Interviewer: What is the starting design, and how does it sit on its target, a VapC family toxin from an Oscillospiraceae type II toxin-antitoxin system?

Target: MKKVVFDTNVILNAAMGRDGSEMAQQLIQSVVDGEIAGTVTANSITDIHYIVKKRAGDEKARMVVYNVLALFDIAPVDGDACSMALNTDMSDYEDAVLAVCAAREGADYIATNDEGLIKAKGSPVTALRPGDVMKAIVDR

Starting binder: RTREALQRAYIDLFIIRISFDEDASEEEKEKFQELAKEIKDRGPTDEDMEAFRKMYRMSIEEKIAALERLLAQ

Predicted starting complex, target first:
């Protein structure tokens, strides 16, 4: 079974119905259907709460977080991850931390809409848009 | 984590998502949320989950009608 780490923006697209949310939603349904294993990093959870709270208040932020915790395994972000991220050739440190955590989880893909992460040199894990992840898991 | 728990959490995301729909009236949002909650509470079937898979291209009226059909069975 393929393992996918979901970047913050993919979760937010699905939860708030932003443009391009259709593929994010379908990819999350693949987790629900047992076709892939979905993981979110711990720091993404705090980012999700912050962003939803600013837009729609604390109650909605808690509801989103509650449901994300129900759908996904949570990958730790610890001191070793921060240290390992410094040793990558990636130019964006925040992306490097995500990619290192994904590698430690044995992720096959990172699902993201961030062009910089998709094109990043030196990432230990392939980052793809949700639609491209969907294609990769179907083509097995 | 059980498949049923995952299905319930996924439906809850649709319930939350509809509150951000700028084209839906508050009455339509509440109707959708009520119907989706009823599907969730009865225990969603594979047919229910397939209906949710198709909703991204539907208007709010079409989404409501789809859930009403599922609940009428």
């Amino acid at each position: 079974m393929k393992k996918v780490v979901f970047d913050t923006n993919v979760i937010l697209n699905a939860a708030m119905g932003r443009d391009g949310s259709e593929m994010a939603q379908q990819l999350i349904q693949s987790v629900v259907d047992g076709e892939i294993a979905g993981t979110v990093t711990a720091n993404s959870i705090t980012d999700i709460h912050y962003i939803v709270k600013k837009r729609a208040g604390d109650e909605k932020a808690r509801m989103v977080v509650y449901n994300v915790l129900a759908l996904f395994d949570i990958a730790p972000v610890d001191g070793d991850a921060c240290s390992m991220a410094l040793n990558t050739d990636m130019s964006d440190y925040e992306d490097a931390v995500l990619a290192v955590c994904a590698a430690r989880e044995g992720a096959d893909y990172i699902a993201t809409n961030d062009e910089g992460l998709i094109k990043a040199k030196g990432s230990p894990v392939t980052a793809l848009r949700p639609g491209d992840v969907m294609k990769a898991i179907v083509d097995r | 984590r059980t498949r049923e728990a995952l299905q319930r959490a996924y439906i809850d995301l649709f319930i939350i998502r509809i509150s951000f729909d700028e084209d839906a009236s508050e009455e339509e949002k509440e109707k959708f949320q009520e119907l989706a909650k009823e599907i969730k509470d009865r225990g969603p079937t594979d047919e229910d989950m397939e209906a949710f898979r198709k909703m991204y291209r539907m208007s709010i009226e079409e989404k409501i009608a789809a859930l009403e059909r599922l609940l009428a069975q």

Designer: Every structure and outcome here is computed, and none is measured. The minibinder's first helix lays Leu6, Tyr10, Leu13, Ile16 and Phe20 along a largely nonpolar stretch of the target, from Val32 and Leu71 to Met16 and Ala56. Binder Arg1 and Arg3 form salt bridges with target Asp73 and Asp33, respectively. The third helix lies beside target Glu22 and Gln29.

Interviewer: The first round changes the binder by Leu6→Trp/Gln7→Tyr/Ala9→Phe/Met49→Leu. What happens?

Designer: Predicted binding is much weaker, with no reliable pose. Positions 6, 7 and 9 originally rest against target Val32 or Leu71. Three aromatic rings may crowd that patch, though no single change can be blamed.

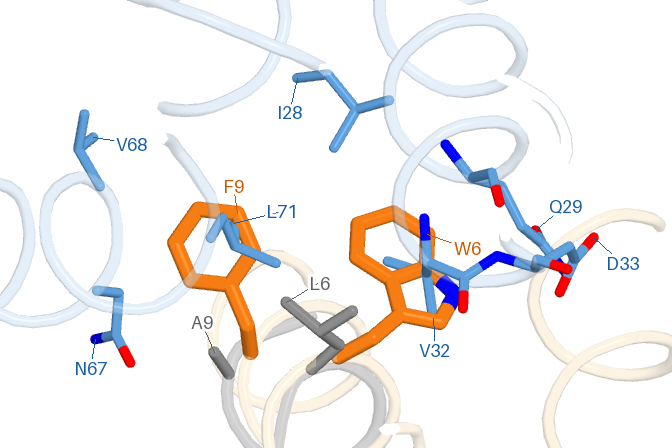
Leu6→Trp and Ala9→Phe, laid onto the earlier pose near target Val32 and Leu71, with old side chains gray, new ones orange and target residues blue. Dashes in these pictures mark polar contacts in a single prediction; the discussion ignores those that don't recur across predictions.

Interviewer: What about Glu38→Arg, in the second helix?

Designer: It is expected to help, and joins the parent sequence, the best design so far. Neither side chain keeps contact with the target, so the interface does not explain the gain.

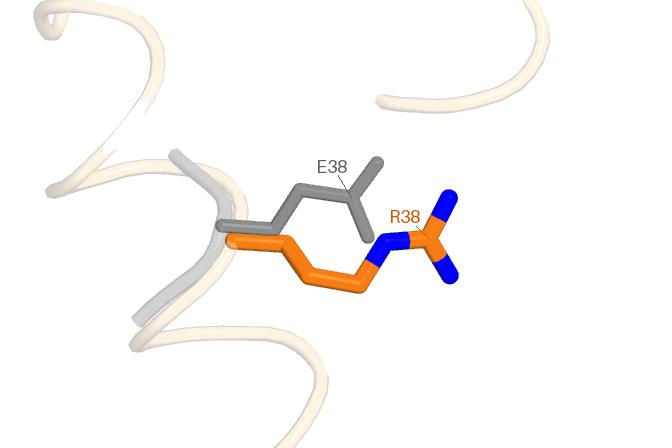
Glu38→Arg, with no target residue close enough to be drawn.

Interviewer: And Tyr56→Ala, in the third helix?

Designer: That is predicted to be harmless, though no better, so the parent stays. Tyrosine touches target Glu22 and Gln26, while alanine reaches only Glu22. The ring appears dispensable.

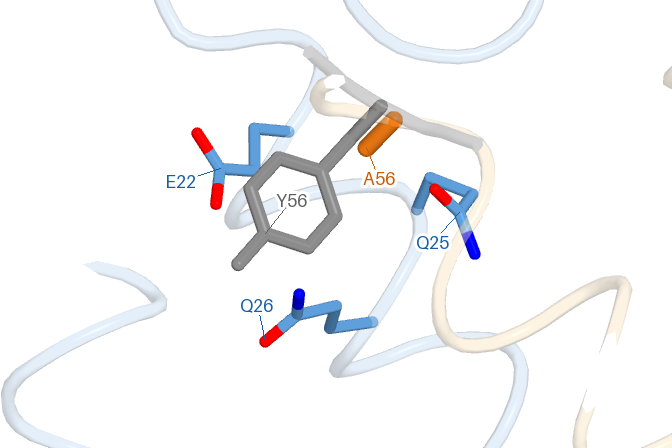
Tyr56→Ala beside target Glu22, Gln25 and Gln26.

Interviewer: How does Tyr56→Arg compare with the parent?

Designer: Predicted binding is weaker. Arginine touches the same two target residues but forms no salt bridge with Glu22. Elsewhere, binder Met49 loses its backbone hydrogen bond to target Gln29, suggesting the helix sits less well.

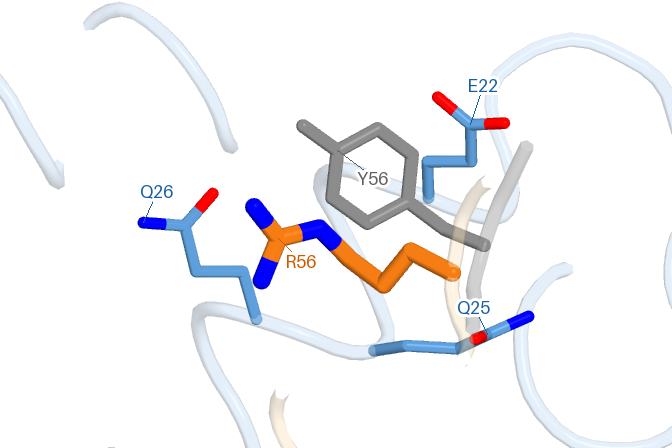
Tyr56→Arg beside target Glu22, Gln25 and Gln26.

Interviewer: What does Arg53→Phe do?

Designer: It is expected to make little difference, and is not kept. The ring gives up a salt bridge with target Asp33 and lies against Gln29, Val32 and Asp33. Added packing may offset the lost charge pair.

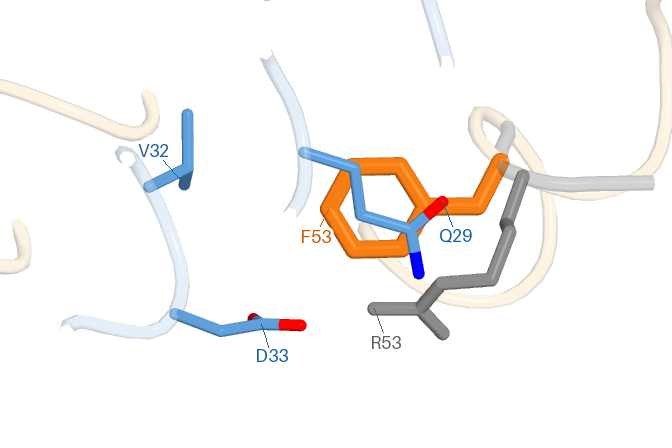
Arg53→Phe near target Gln29, Val32 and Asp33.

Interviewer: Next is Arg1→Ile/Tyr10→Phe/Arg17→Tyr/Phe20→Leu.

Designer: The set is predicted to be very harmful, leaving no dependable pose. It removes the groups that bond to target Asp73, Gln29, Ser21 and Gln25, and the ring against Met16. Which loss matters most is unclear.

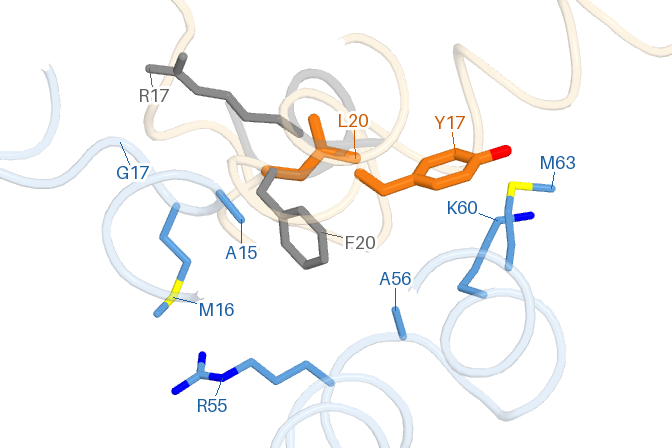
Arg17→Tyr and Phe20→Leu near target Ala15, Met16, Gly17 and Ala56.

Interviewer: And Tyr56→Lys?

Designer: This is expected to hurt, so the parent stands. Lysine touches target Glu22 and hydrogen-bonds to Gln26, but binder Met49 again loses its bond to target Gln29. A long, positive side chain seems to suit this position poorly, despite the nearby acid.

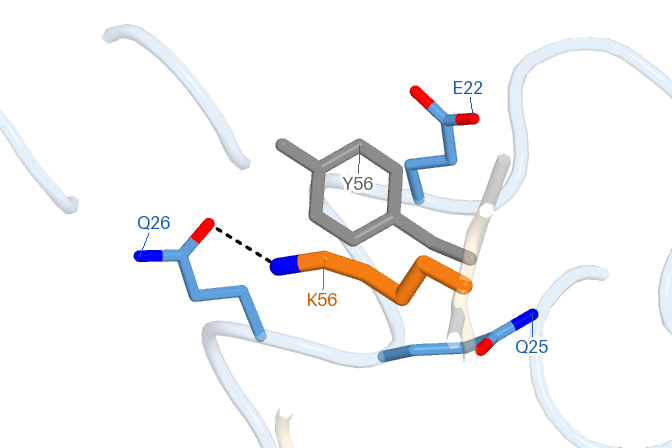
Tyr56→Lys beside target Glu22, Gln25 and Gln26.

Interviewer: How does Arg3→Leu/Tyr10→His/Leu13→Phe/Arg57→Leu fare?

Designer: Predicted binding is far weaker. The leucines give up salt bridges with target Asp33 and Glu22. Histidine keeps the bond to target Gln29 but loses Ile28, and phenylalanine trades target Ala15 and Val64 for Ala14 and Gln25. Any of these could contribute.

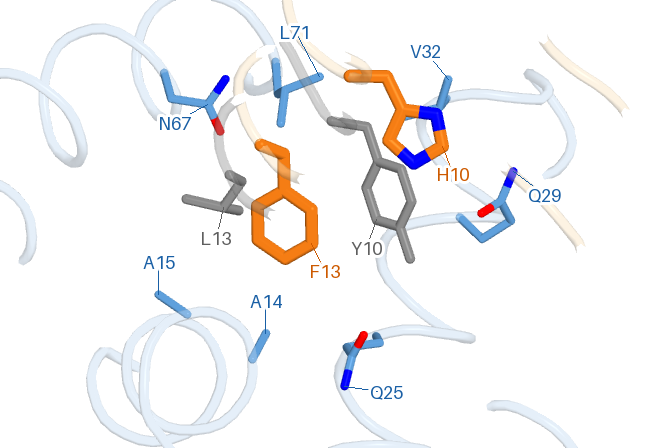
Tyr10→His and Leu13→Phe near target Ala14, Gln25, Gln29 and Val32.

Interviewer: What about Leu6→Tyr alone?

Designer: It is predicted to be harmful. Both side chains touch target Val32 and Leu71, so the contacts give no clear reason. A broad, rigid ring may fit there less comfortably.

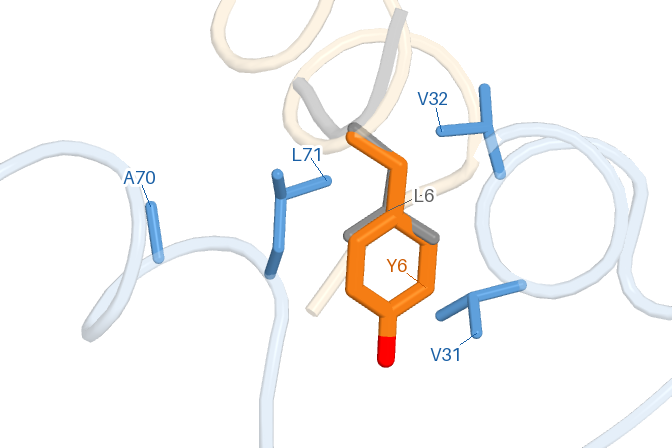
Leu6→Tyr near target Val32 and Leu71.

Interviewer: And Tyr10→Ile?

Designer: Predicted binding is weaker here too. Isoleucine still meets target Ile28, Gln29 and Val32, but cannot hydrogen-bond to Gln29 through its side chain. The cost could come from that or from replacing a flat ring with a shorter, branched group.

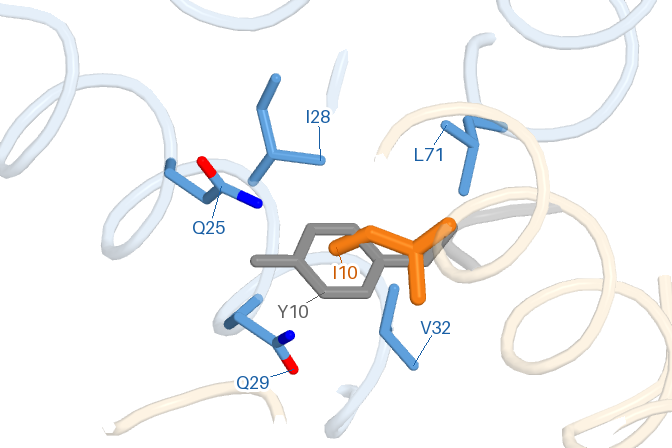
Tyr10→Ile near target Ile28, Gln29 and Val32.

Interviewer: What comes of Arg57→Lys?

Designer: It is expected to help, and is carried forward. The salt bridge with target Glu22 disappears, and lysine finds no lasting partner. Meanwhile, binder Ala9 gains contact with target Asn67 and Ala70, and binder Leu13 with target Ile28. The benefit may come from the first helix settling differently.

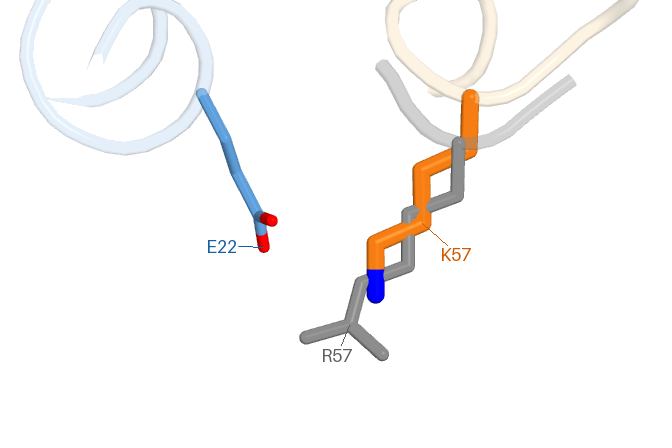
Arg57→Lys near target Glu22.

Interviewer: On that parent, what about Arg1→Phe/Leu6→Tyr/Lys57→Gln?

Designer: Together they are expected to hurt badly. Phenylalanine loses the salt bridge with target Asp73 and the bonds to the Ala70 and Phe72 backbone. Tyrosine, already unfavorable alone, moves off target Val32 toward Ala70. Position 57 remains out of contact.

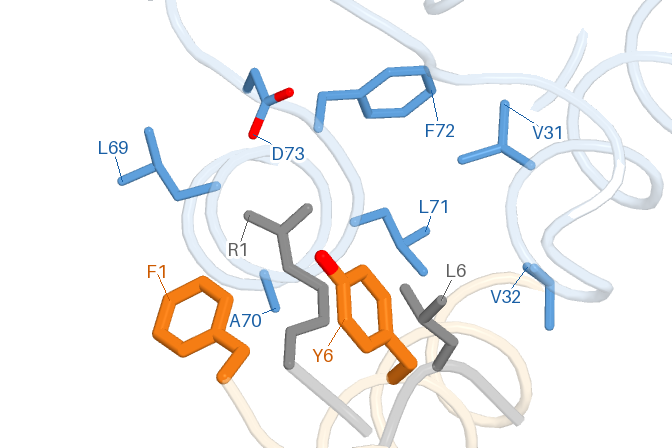
Arg1→Phe and Leu6→Tyr near target Val32, Ala70, Leu71 and Asp73.

Interviewer: And Tyr10→Phe/Asp12→Asn/Tyr56→Ala/Arg69→Lys?

Designer: Predicted binding is stronger, and all four enter the parent sequence. Phenylalanine keeps tyrosine's packing on target Gln25, Ile28, Gln29 and Val32 without its hydrogen bonds, so the ring seems to matter more than the hydroxyl. Asparagine hydrogen-bonds to target Asn67, which aspartate only grazes. Ala56 keeps contact with target Glu22, and position 69 is away from the interface. The credit belongs to the set.

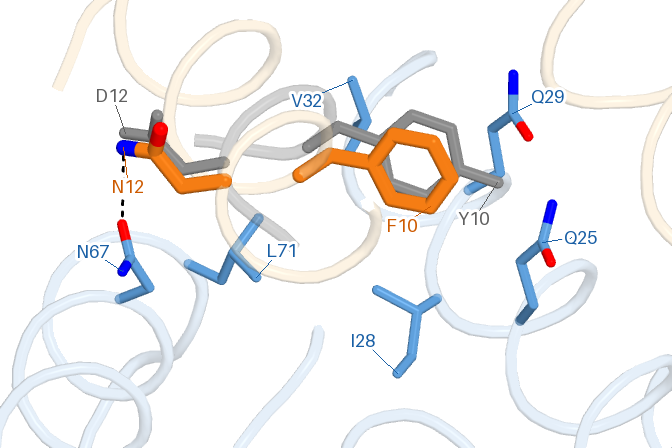
Tyr10→Phe and Asp12→Asn near target Ile28, Gln29, Val32 and Asn67.

Interviewer: What does Phe20→Ser do?

Designer: That change is predicted to be harmful, and is dropped. The ring spans target Met16, Ala56 and Lys60, while small, polar serine reaches only Met16, probably leaving nonpolar surface uncovered.

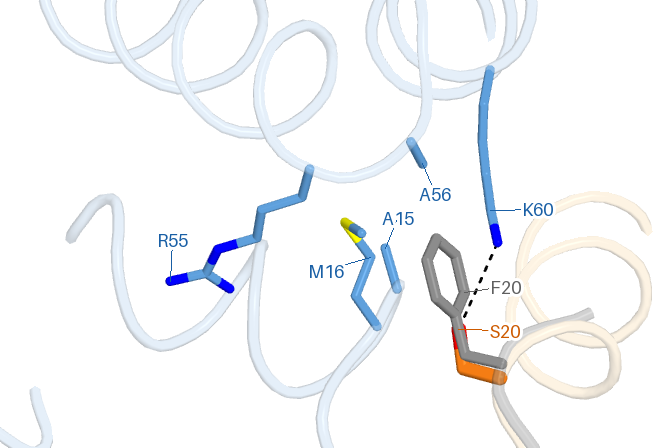
Phe20→Ser near target Met16, Ala56 and Lys60.

Interviewer: How about Arg17→Ala/Phe20→Leu/Phe52→Tyr/Ala56→Pro?

Designer: Predicted binding is much weaker, and no convincing pose emerges. Alanine cannot make arginine's bonds to target Ser21 and Gln25, and position 20 loses its ring. Proline may also distort the third helix, where binder Phe52's backbone bonds to target Gln25. These effects cannot be separated.

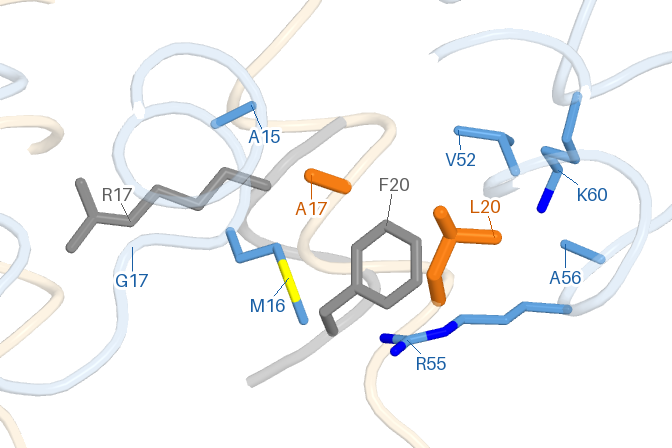
Phe20→Leu and Arg17→Ala near target Met16, Gly17, Ala56 and Lys60.

Interviewer: And Leu6→Lys/Arg17→Lys/Ile18→Leu?

Designer: The trio is predicted to be helpful, and becomes the parent. Lys6 keeps leucine's contacts with target Val32 and Leu71, plausibly through its flexible hydrocarbon stem. Lys17 retains the bond to target Gln25, loses Ser21 and gains a backbone-to-backbone bond with Ala15. Position 18 has no stable contact either way. Their individual shares are unknown.

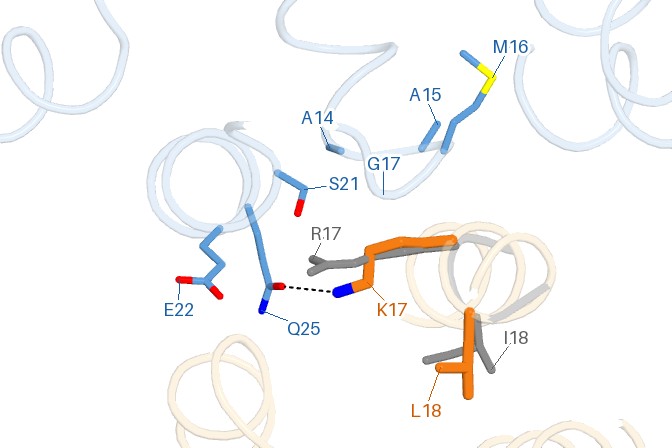
Arg17→Lys and Ile18→Leu near target Ala15, Gly17, Ser21 and Gln25.

Interviewer: What happens with Arg3→Tyr/Phe10→Asn/Phe14→Asn?

Designer: This is expected to hurt greatly. Tyrosine forfeits the salt bridge with target Asp33. Asn10 bonds to target Gln29 but loses Gln25 and Ile28, and Asn14 only brushes Gln25. One new hydrogen bond apparently cannot replace two rings and a charge pair.

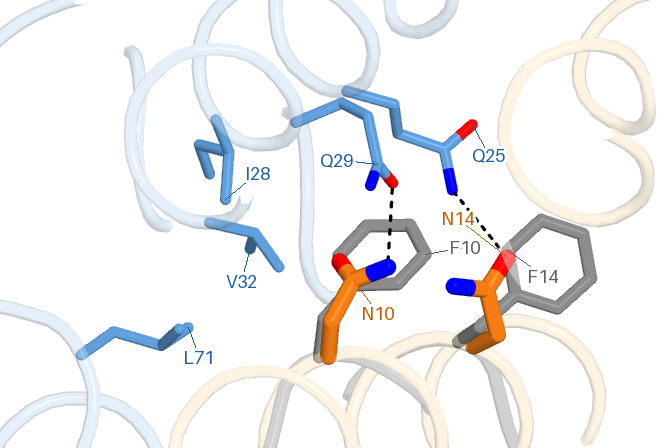
Phe10→Asn and Phe14→Asn near target Gln25, Ile28, Gln29 and Val32.

Interviewer: And Phe20→Leu by itself?

Designer: Predicted binding is weaker, so phenylalanine stays. Its ring touches target Met16, Arg55, Ala56 and Lys60, whereas leucine keeps only Ala56. Taken with the serine result, this suggests the site needs breadth as well as a nonpolar side chain.

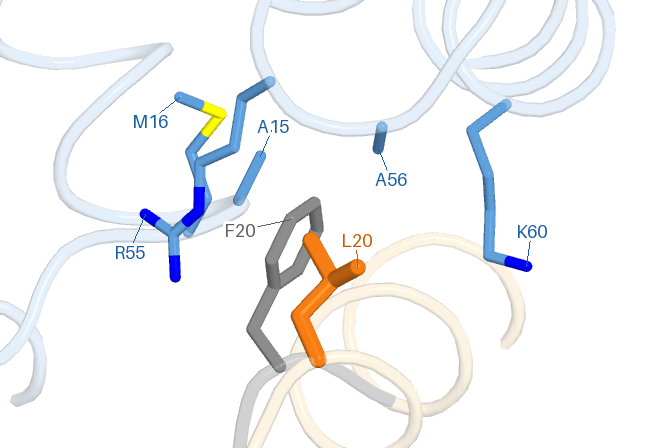
Phe20→Leu near target Met16, Arg55, Ala56 and Lys60.

Interviewer: Which design comes out best overall?

Designer: The one carrying Leu6→Lys/Tyr10→Phe/Asp12→Asn/Arg17→Lys/Ile18→Leu/Glu38→Arg/Tyr56→Ala/Arg57→Lys/Arg69→Lys. Its predicted binding is far stronger than the starting design's, and its interface is modelled with confidence.

Final binder: RTREAKQRAFINLFIIKLSFDEDASEEEKEKFQELAKRIKDRGPTDEDMEAFRKMAKMSIEEKIAALEKLLAQ

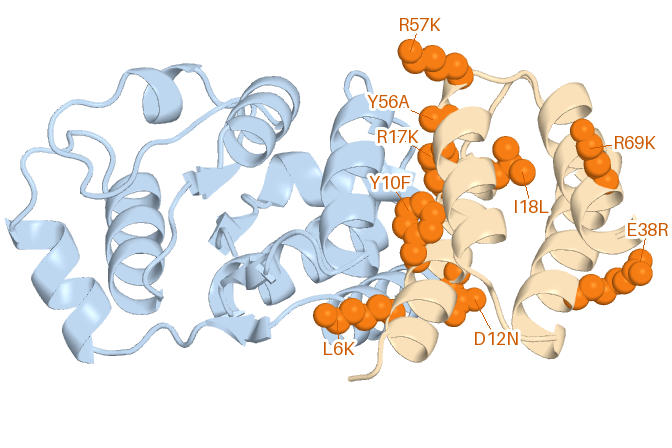
The whole final complex, with the target pale blue, the binder pale orange and side chains that differ from the start as orange spheres.

Interviewer: So what does this target want from a binder?

Designer: The predictions favor a first helix with aromatic rings at position 10, over target Ile28 and Val32, and position 20, against target Met16 and Ala56. Between them, binder Leu13 and Ile16 cover target Val64. Position 6 takes leucine or lysine against target Val32 and Leu71.

The best model adds polar partners: binder Arg1 for target Asp73, Arg3 for Asp33, Asn12 for Asn67 and Lys17 for Gln25. These positions change only in groups, so their individual value is less certain. In the third helix, alanine suffices at 56, and lysine is preferred to arginine at 57.

The predictions argue against tyrosine at 6, isoleucine at 10, serine or leucine at 20, and arginine or lysine at 56. They also discourage crowding several rings around target Val32 and Leu71, or stripping away several established contacts at once.